User: The target is threonylcarbamoyl-AMP synthase from Cellvibrionales.

Target sequence: MDWMRHPDVIQAAKILREGGVVAVPTESVWGLSCDANNETAVRRLLTIKCRPESKGLILITDQIERLQPILETLPARTRLLIESSTVKHPVTCLVSHNGKVPKVILGDNKKVAVRVIKHPPARALCDHFGGLLVSTSANPNGQPPAKSNTEVRKYFSGLIDFFSPGGAGCAHNVSQIIDVASGDVIRPR

Starting minibinder: DLTEDEVDEVYEAGEEYSEKTGVSKEEVGRKILDWQQNPKKRRRLARLARKYRGDAEKLFSELFK

The predicted pose of the binder on its target:
């Protein structure tokens, strides 16, 4: 499947640029995403999730270079840890930011959570979007994250603007979370 | 265990190795992470990093064995 040419990936990217909330298949589960630079969209996503702003959100992108404008530095350690994420073993890195991450995304956290997404349908979506997306698991409060097209549509039909095509990947678990500076594993794989 | 400066040196060597050999940054980064998260490998990484300081190719040849 050539996801870059998929008409519904192109449509999902358009809806994201217009400030929509889109369900996106990721490495192990479905997520909800919106334009990281659109505070109204981010607040709508939090409302749909009933998620407290204090918890913060993850930033996803197709390439590490899109992260440079918000990170304090990007030394070899940070670069290689972010790049270590794979489809089978997704990794989210906690990284020092330069003060430009909106509070609504950062929450009460000192560090920003970032991932370069490798799952092909989601990577193609990020490429077409051309910027940073927020991401959070696609589940109502108290429910498990959606793992299938059927589950995500059952959860969010009528509540969000679009469902990006594809399916969640084969990763066994949600992403490992690593603090880049300390090397601490905050959430194991 | 490695000091913070030594950890930074290992990652810098990893990036150099990737650039010189064409092994992807994904593979190199995953290798370092796997060795740091296993207690026996972490101790061995410390010894190899000190033994082969300044020689990224030899260090990573050992890690990729």
């Amino acid at each position: 499947m050539d996801w870059m040419r998929h008409p519904d990936v192109i449509q999902a990217a358009k809806i994201l640029r217009e400030g929509g909330v889109v369900a996106v298949p990721t490495e192990s589960v479905w997520g909800l995403s919106c334009d990281a630079n659109n505070e109204t969209a981010v607040r709508r996503l939090l409302t749909i999730k009933c998620r407290p702003e204090s918890k913060g959100l993850i930033l996803i992108t197709d390439q590490i270079e899109r992260l440079q404008p918000i990170l304090e530095t990007l030394p070899a350690r940070t670069r290689l840890l972010i790049e270590s994420s794979t489809v089978k073993h997704p990794v989210t890195c906690l990284v020092s930011h330069n003060g430009k991450v909106p509070k609504v995304i950062l929450g009460d956290n000192k560090k920003v959570a970032v991932r370069v997404i490798k799952h092909p349908p989601a990577r193609a979506l990020c490429d077409h979007f051309g910027g940073l997306l927020v991401s959070t698991s696609a589940n109502p409060n108290g429910q498990p994250p959606a793992k299938s097209n059927t589950e995500v549509r059952k959860y969010f039909s009528g509540l969000i603007d679009f469902f990006s095509p594809g399916g969640a990947g084969c990763a066994h678990n949600v992403s490992q979370i690593i603090d880049v500076a300390s090397g601490d594993v905050i959430r194991p794989r | 265990d490695l000091t913070e400066d030594e950890v930074d040196e290992v990652y810098e060597a990893g990036e150099e190795y990737s650039e010189k050999t064409g092994v992807s940054k994904e593979e190199v980064g995953r290798k370092i992470l796997d060795w740091q998260q296993n207690p026996k490998k972490r101790r061995r990484l410390a010894r190899l990093a000190r033994k082969y300081r300044g020689d990224a190719e030899k260090l990573f040849s050992e890690l990729f064995k």

Expert: All structures and effects on binding here are computed predictions, not measurements.

User: The first trial is E26I. The binder's E26 rests against the target's T86 and forms a salt bridge with its K118. Is this version a better binder than the start?

Expert: No, it is predicted to be poorer, so the starting design remains the incumbent. The variant has no reliable placement on the target. Isoleucine cannot form a salt bridge, which may explain the loss.

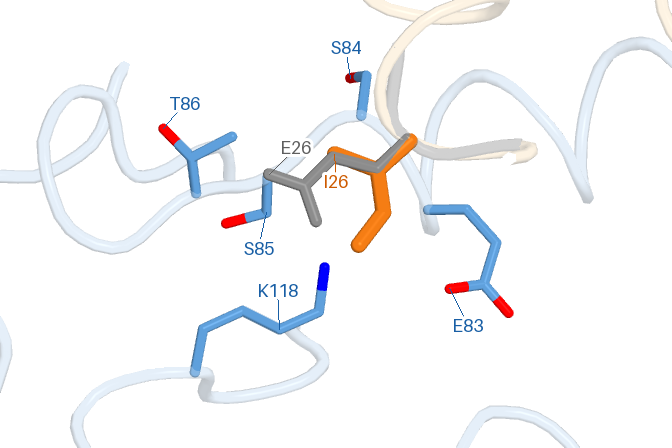
E26I overlaid on the earlier pose, with the old side chain gray, the new one orange and target residues, including T86 and K118, blue. Throughout, dashed lines are the polar contacts of just the one model drawn; the text follows the consensus of the predictions, so the two can differ.

User: The binder's G29, in helix 2, only grazes the target's L80 and S84. Would G29N hurt binding?

Expert: Yes, it is predicted to hurt badly. No dependable bound arrangement emerges. Glycine probably lets the helix lie close to the target, leaving too little room for asparagine.

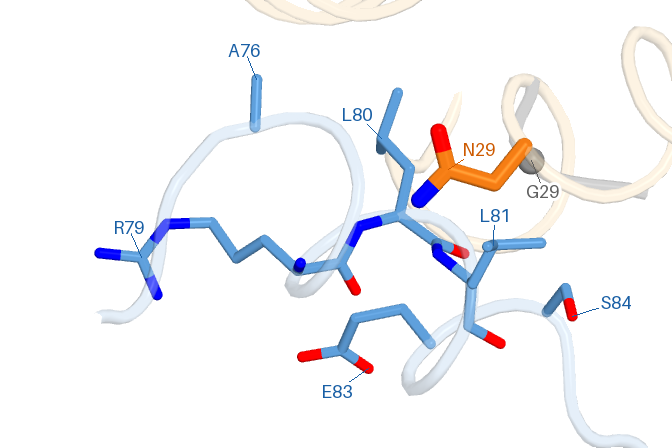
G29N overlaid on the earlier pose, near target L80, L81 and S84.

User: D8, in the binder's helix 1, forms a salt bridge with the target's R77. Is D8H a downgrade?

Expert: Yes, a large predicted downgrade. The binder's position becomes uncertain. Histidine is mostly neutral, so it is likely a poor replacement for an acid beside arginine.

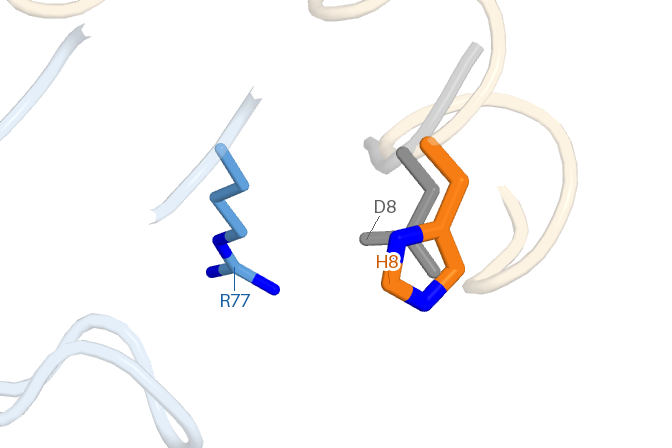
D8H with target R77.

User: The binder's Y11, in helix 1, lies against the target's R77, L80 and L81. Should Y11Q go into affinity maturation?

Expert: No, it seems to undermine predicted binding severely. No clear docking remains. Glutamine presumably cannot cover the leucines as a broad aromatic ring does.

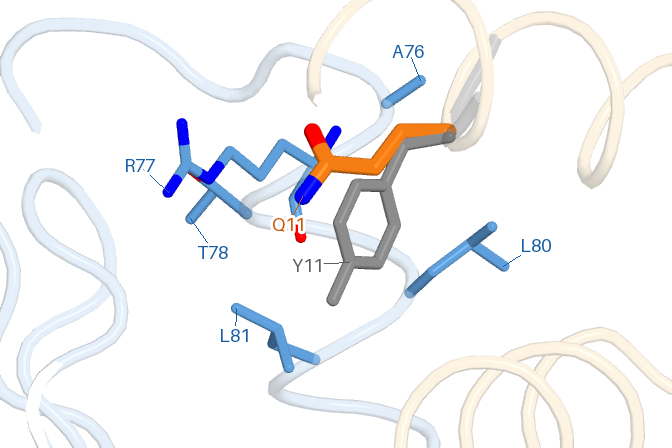
Y11Q overlaid on the earlier pose, near target R77, L80 and L81.

User: G14, in the binder's helix 1, just brushes the target's L80. Should I prioritize G14I?

Expert: No, modelled binding falls sharply. The new contacts cannot be trusted, but a branched side chain may crowd L80 and hold the helix away.

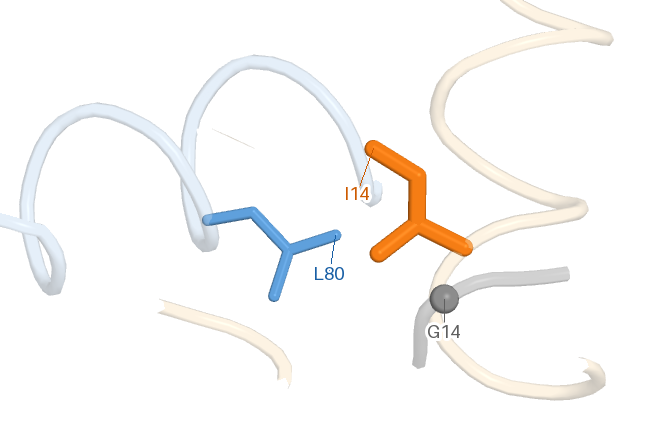
G14I with target L80.

User: Y11V replaces the binder's ring beside the target's R77, L80 and L81 with valine. Does it make a better binder?

Expert: No, a much poorer one is predicted. It finds no convincing fit. Valine is nonpolar but probably too short to span the patch that tyrosine covers.

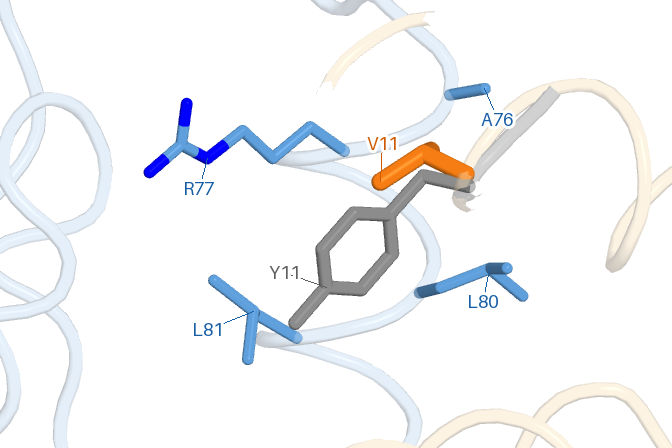
Y11V overlaid on the earlier pose, near target R77, L80 and L81.

User: The binder's Q37, in helix 2, lightly contacts the target's Q176, I178 and V185. Would Q37L hurt?

Expert: No, it is actually expected to help, and Q37L joins the incumbent. L37 settles against the target's V185. A nonpolar side chain likely suits this largely hydrophobic strand surface better than an amide does.

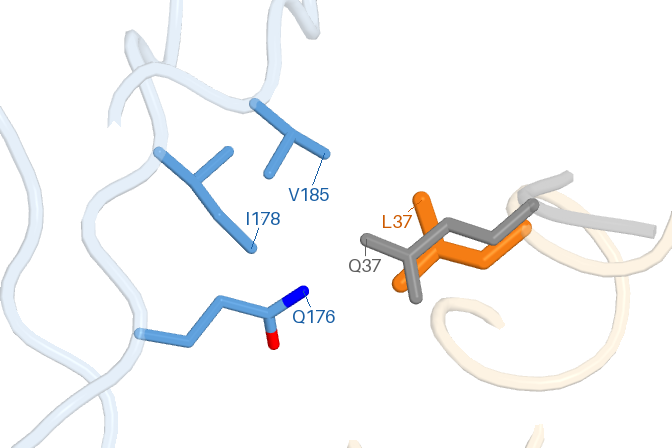
Q37L with target Q176, I178 and V185.

User: L48, in the binder's helix 3, has no lasting contact with the target. Is L48Y a downgrade from the incumbent?

Expert: No, it is essentially a lateral move in the predictions and is not kept. Tyrosine does not engage the target either, which probably explains the tolerance.

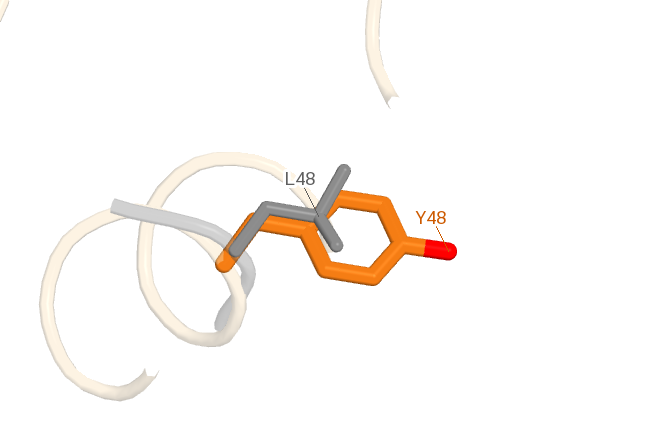
L48Y, with no target residue near enough to draw.

User: The binder's loop residue N38 makes no consistent target contact. Should N38D go into affinity maturation?

Expert: It is optional, as computed binding seems unaffected, and the incumbent keeps N38. Aspartate also finds no steady partner, so the added charge apparently matters little.

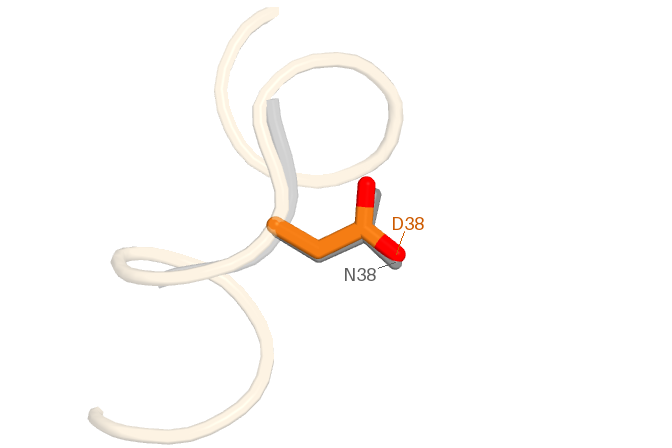
N38D, with no target residue near enough to draw.

User: E12, in the binder's helix 1, skims the target's A76. Should I prioritize E12R?

Expert: Yes, predicted binding rises, and E12R is carried forward with Q37L. R12 now sits against A76. Arginine's longer chain may supply that packing, since no new salt bridge appears.

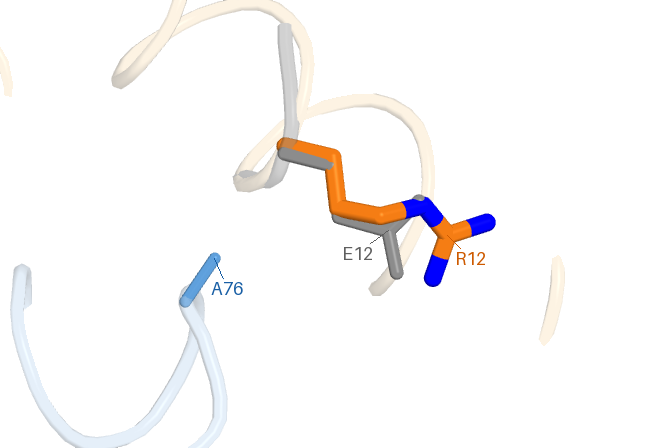
E12R with target A76.

User: E26D shortens the binder's helix 2 acid, which meets the target's T86 and pairs with its K118. Is this a better binder than the incumbent?

Expert: No, it is predicted to be far poorer. D26 makes only glancing contact with the target's E83, S84, T86 and K118, and the salt bridge is gone. The charge is unchanged, so reach appears to matter.

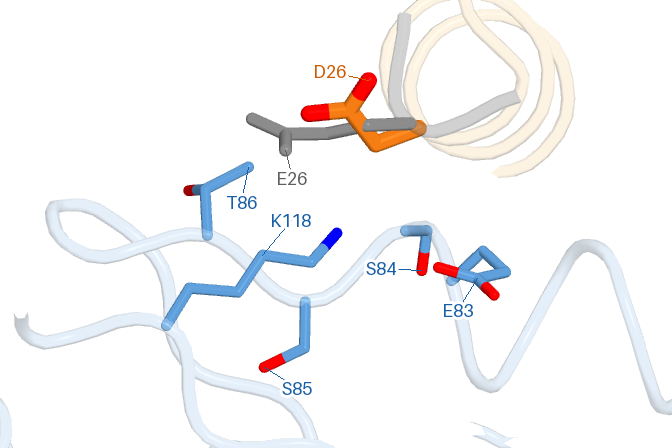
E26D with target E83, S84, T86 and K118.

User: The binder's K25, in helix 2, leans on the target's L80 and E83, close to its positively charged R79. Would K25Y hurt?

Expert: No, it is predicted to help greatly, and the incumbent becomes E12R+K25Y+Q37L. Y25 lies against R79 as well as L80 and E83. The neutral ring probably both relieves charge repulsion and adds packing surface, though this trial cannot separate the two.

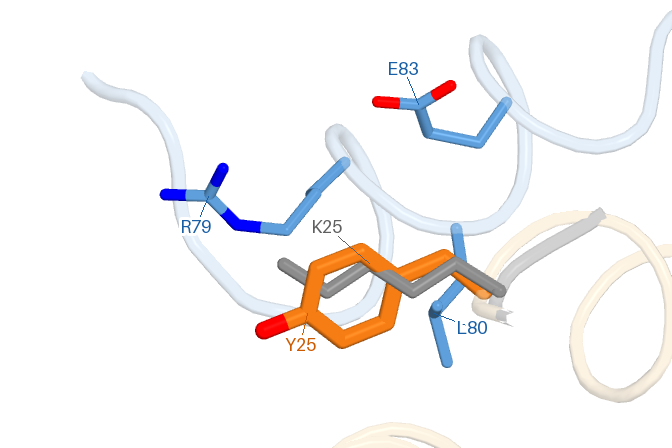
K25Y with target R79, L80 and E83.

User: G14S adds a small side chain where the binder's glycine brushes the target's L80. Should it count as a downgrade?

Expert: Yes, a steep one is predicted. The complex is no longer well defined. With both small, polar serine and bulky, nonpolar isoleucine disfavored, lack of space is the likeliest cause.

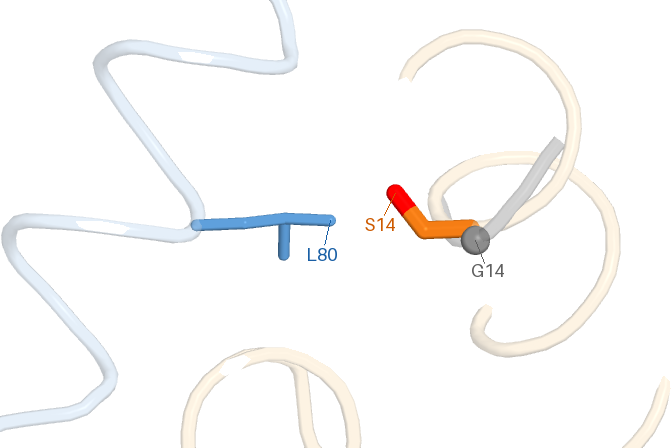
G14S overlaid on the earlier pose, near target L80.

User: E26K reverses the charge of the binder's glutamate that contacts the target's T86 and K118. Should it go into affinity maturation?

Expert: No, it is expected to weaken binding greatly. There is no trustworthy placement, but lysine would lose the salt bridge and may repel K118. Together, the substitutions here suggest a need for both negative charge and length.

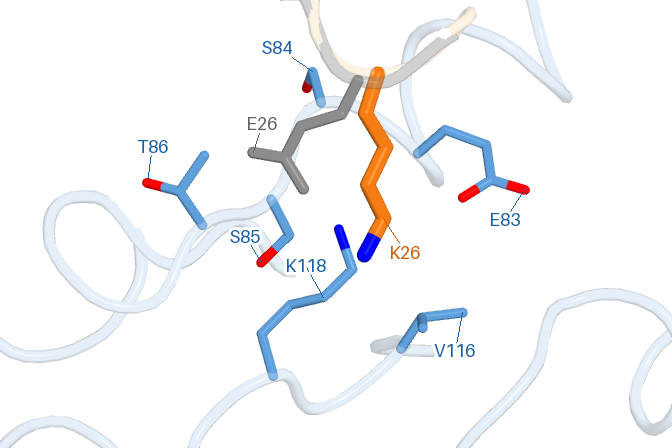
E26K overlaid on the earlier pose, near target T86 and K118.

User: In the incumbent, Y11 covers the target's A76, R77, L80 and L81. Should I prioritize Y11I?

Expert: No, computed binding drops steeply. Where the binder sits is unresolved. Isoleucine fares badly like valine and glutamine, suggesting that tyrosine's size and flat shape matter beyond hydrophobicity.

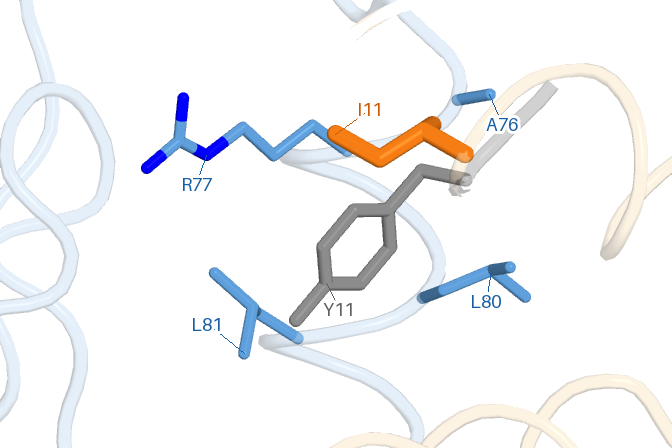
Y11I overlaid on the earlier pose, near target A76, R77, L80 and L81.

User: The binder's R30, in helix 2, hydrogen-bonds to the target's backbone at S84 and H89. Does R30S make a better binder?

Expert: No, the two are predicted to be on par, so R30 stays. S30 only grazes the target's S84 and T86, and the binder's L33 loses its contact with the target's L81. The contacts do not explain why these losses cost so little.

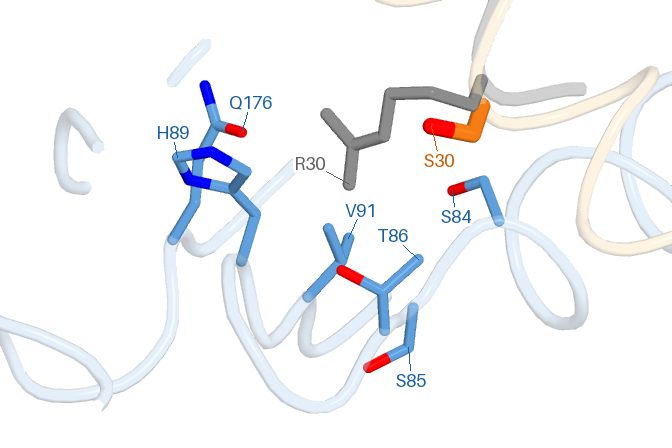
R30S with target S84, T86 and H89.

User: Which design is best overall?

Expert: E12R+K25Y+Q37L, which has a confidently modelled interface and is predicted to bind far better than the start.

Final sequence: DLTEDEVDEVYRAGEEYSEKTGVSYEEVGRKILDWQLNPKKRRRLARLARKYRGDAEKLFSELFK

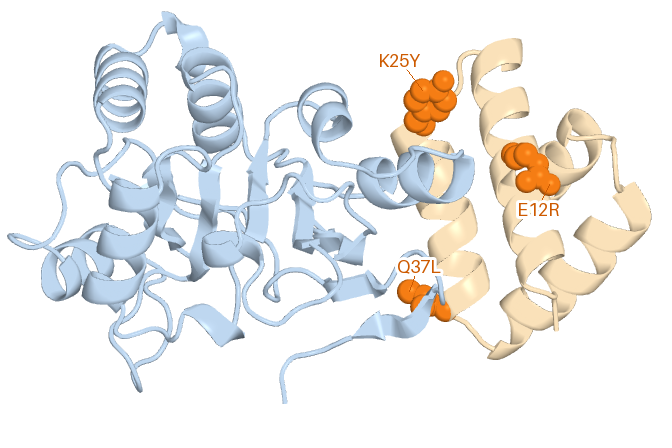
The final complex, with the target pale blue, the binder pale orange and side chains that differ from the start as orange spheres.

User: What does this target want from a binder?

Expert: The predictions favor close packing on the target helix running from A76 to S84. The binder's Y11 and Y25 supply aromatic rings that both meet the target's L80, while arginine at binder position 12 reaches the target's A76. On the target's strands, nonpolar contact is favored: binder L37 meets V185, and binder L33, though untested, meets I178.

Acids complement the target's basic residues. The predictions favor aspartate at binder position 8 for the target's R77, and the full length of glutamate at 26 for its K118. The binder's E4 and E15 also pair with the target's R77 and R79, respectively, but no trial tests them.

In the binder, the predictions argue against adding side chains at G14 or G29, trading Y11 for a smaller nonaromatic residue, removing the charge of D8 or E26, shortening E26, or leaving lysine at 25. The substitutions tried at binder positions 30, 38 and 48 make little difference to predicted binding.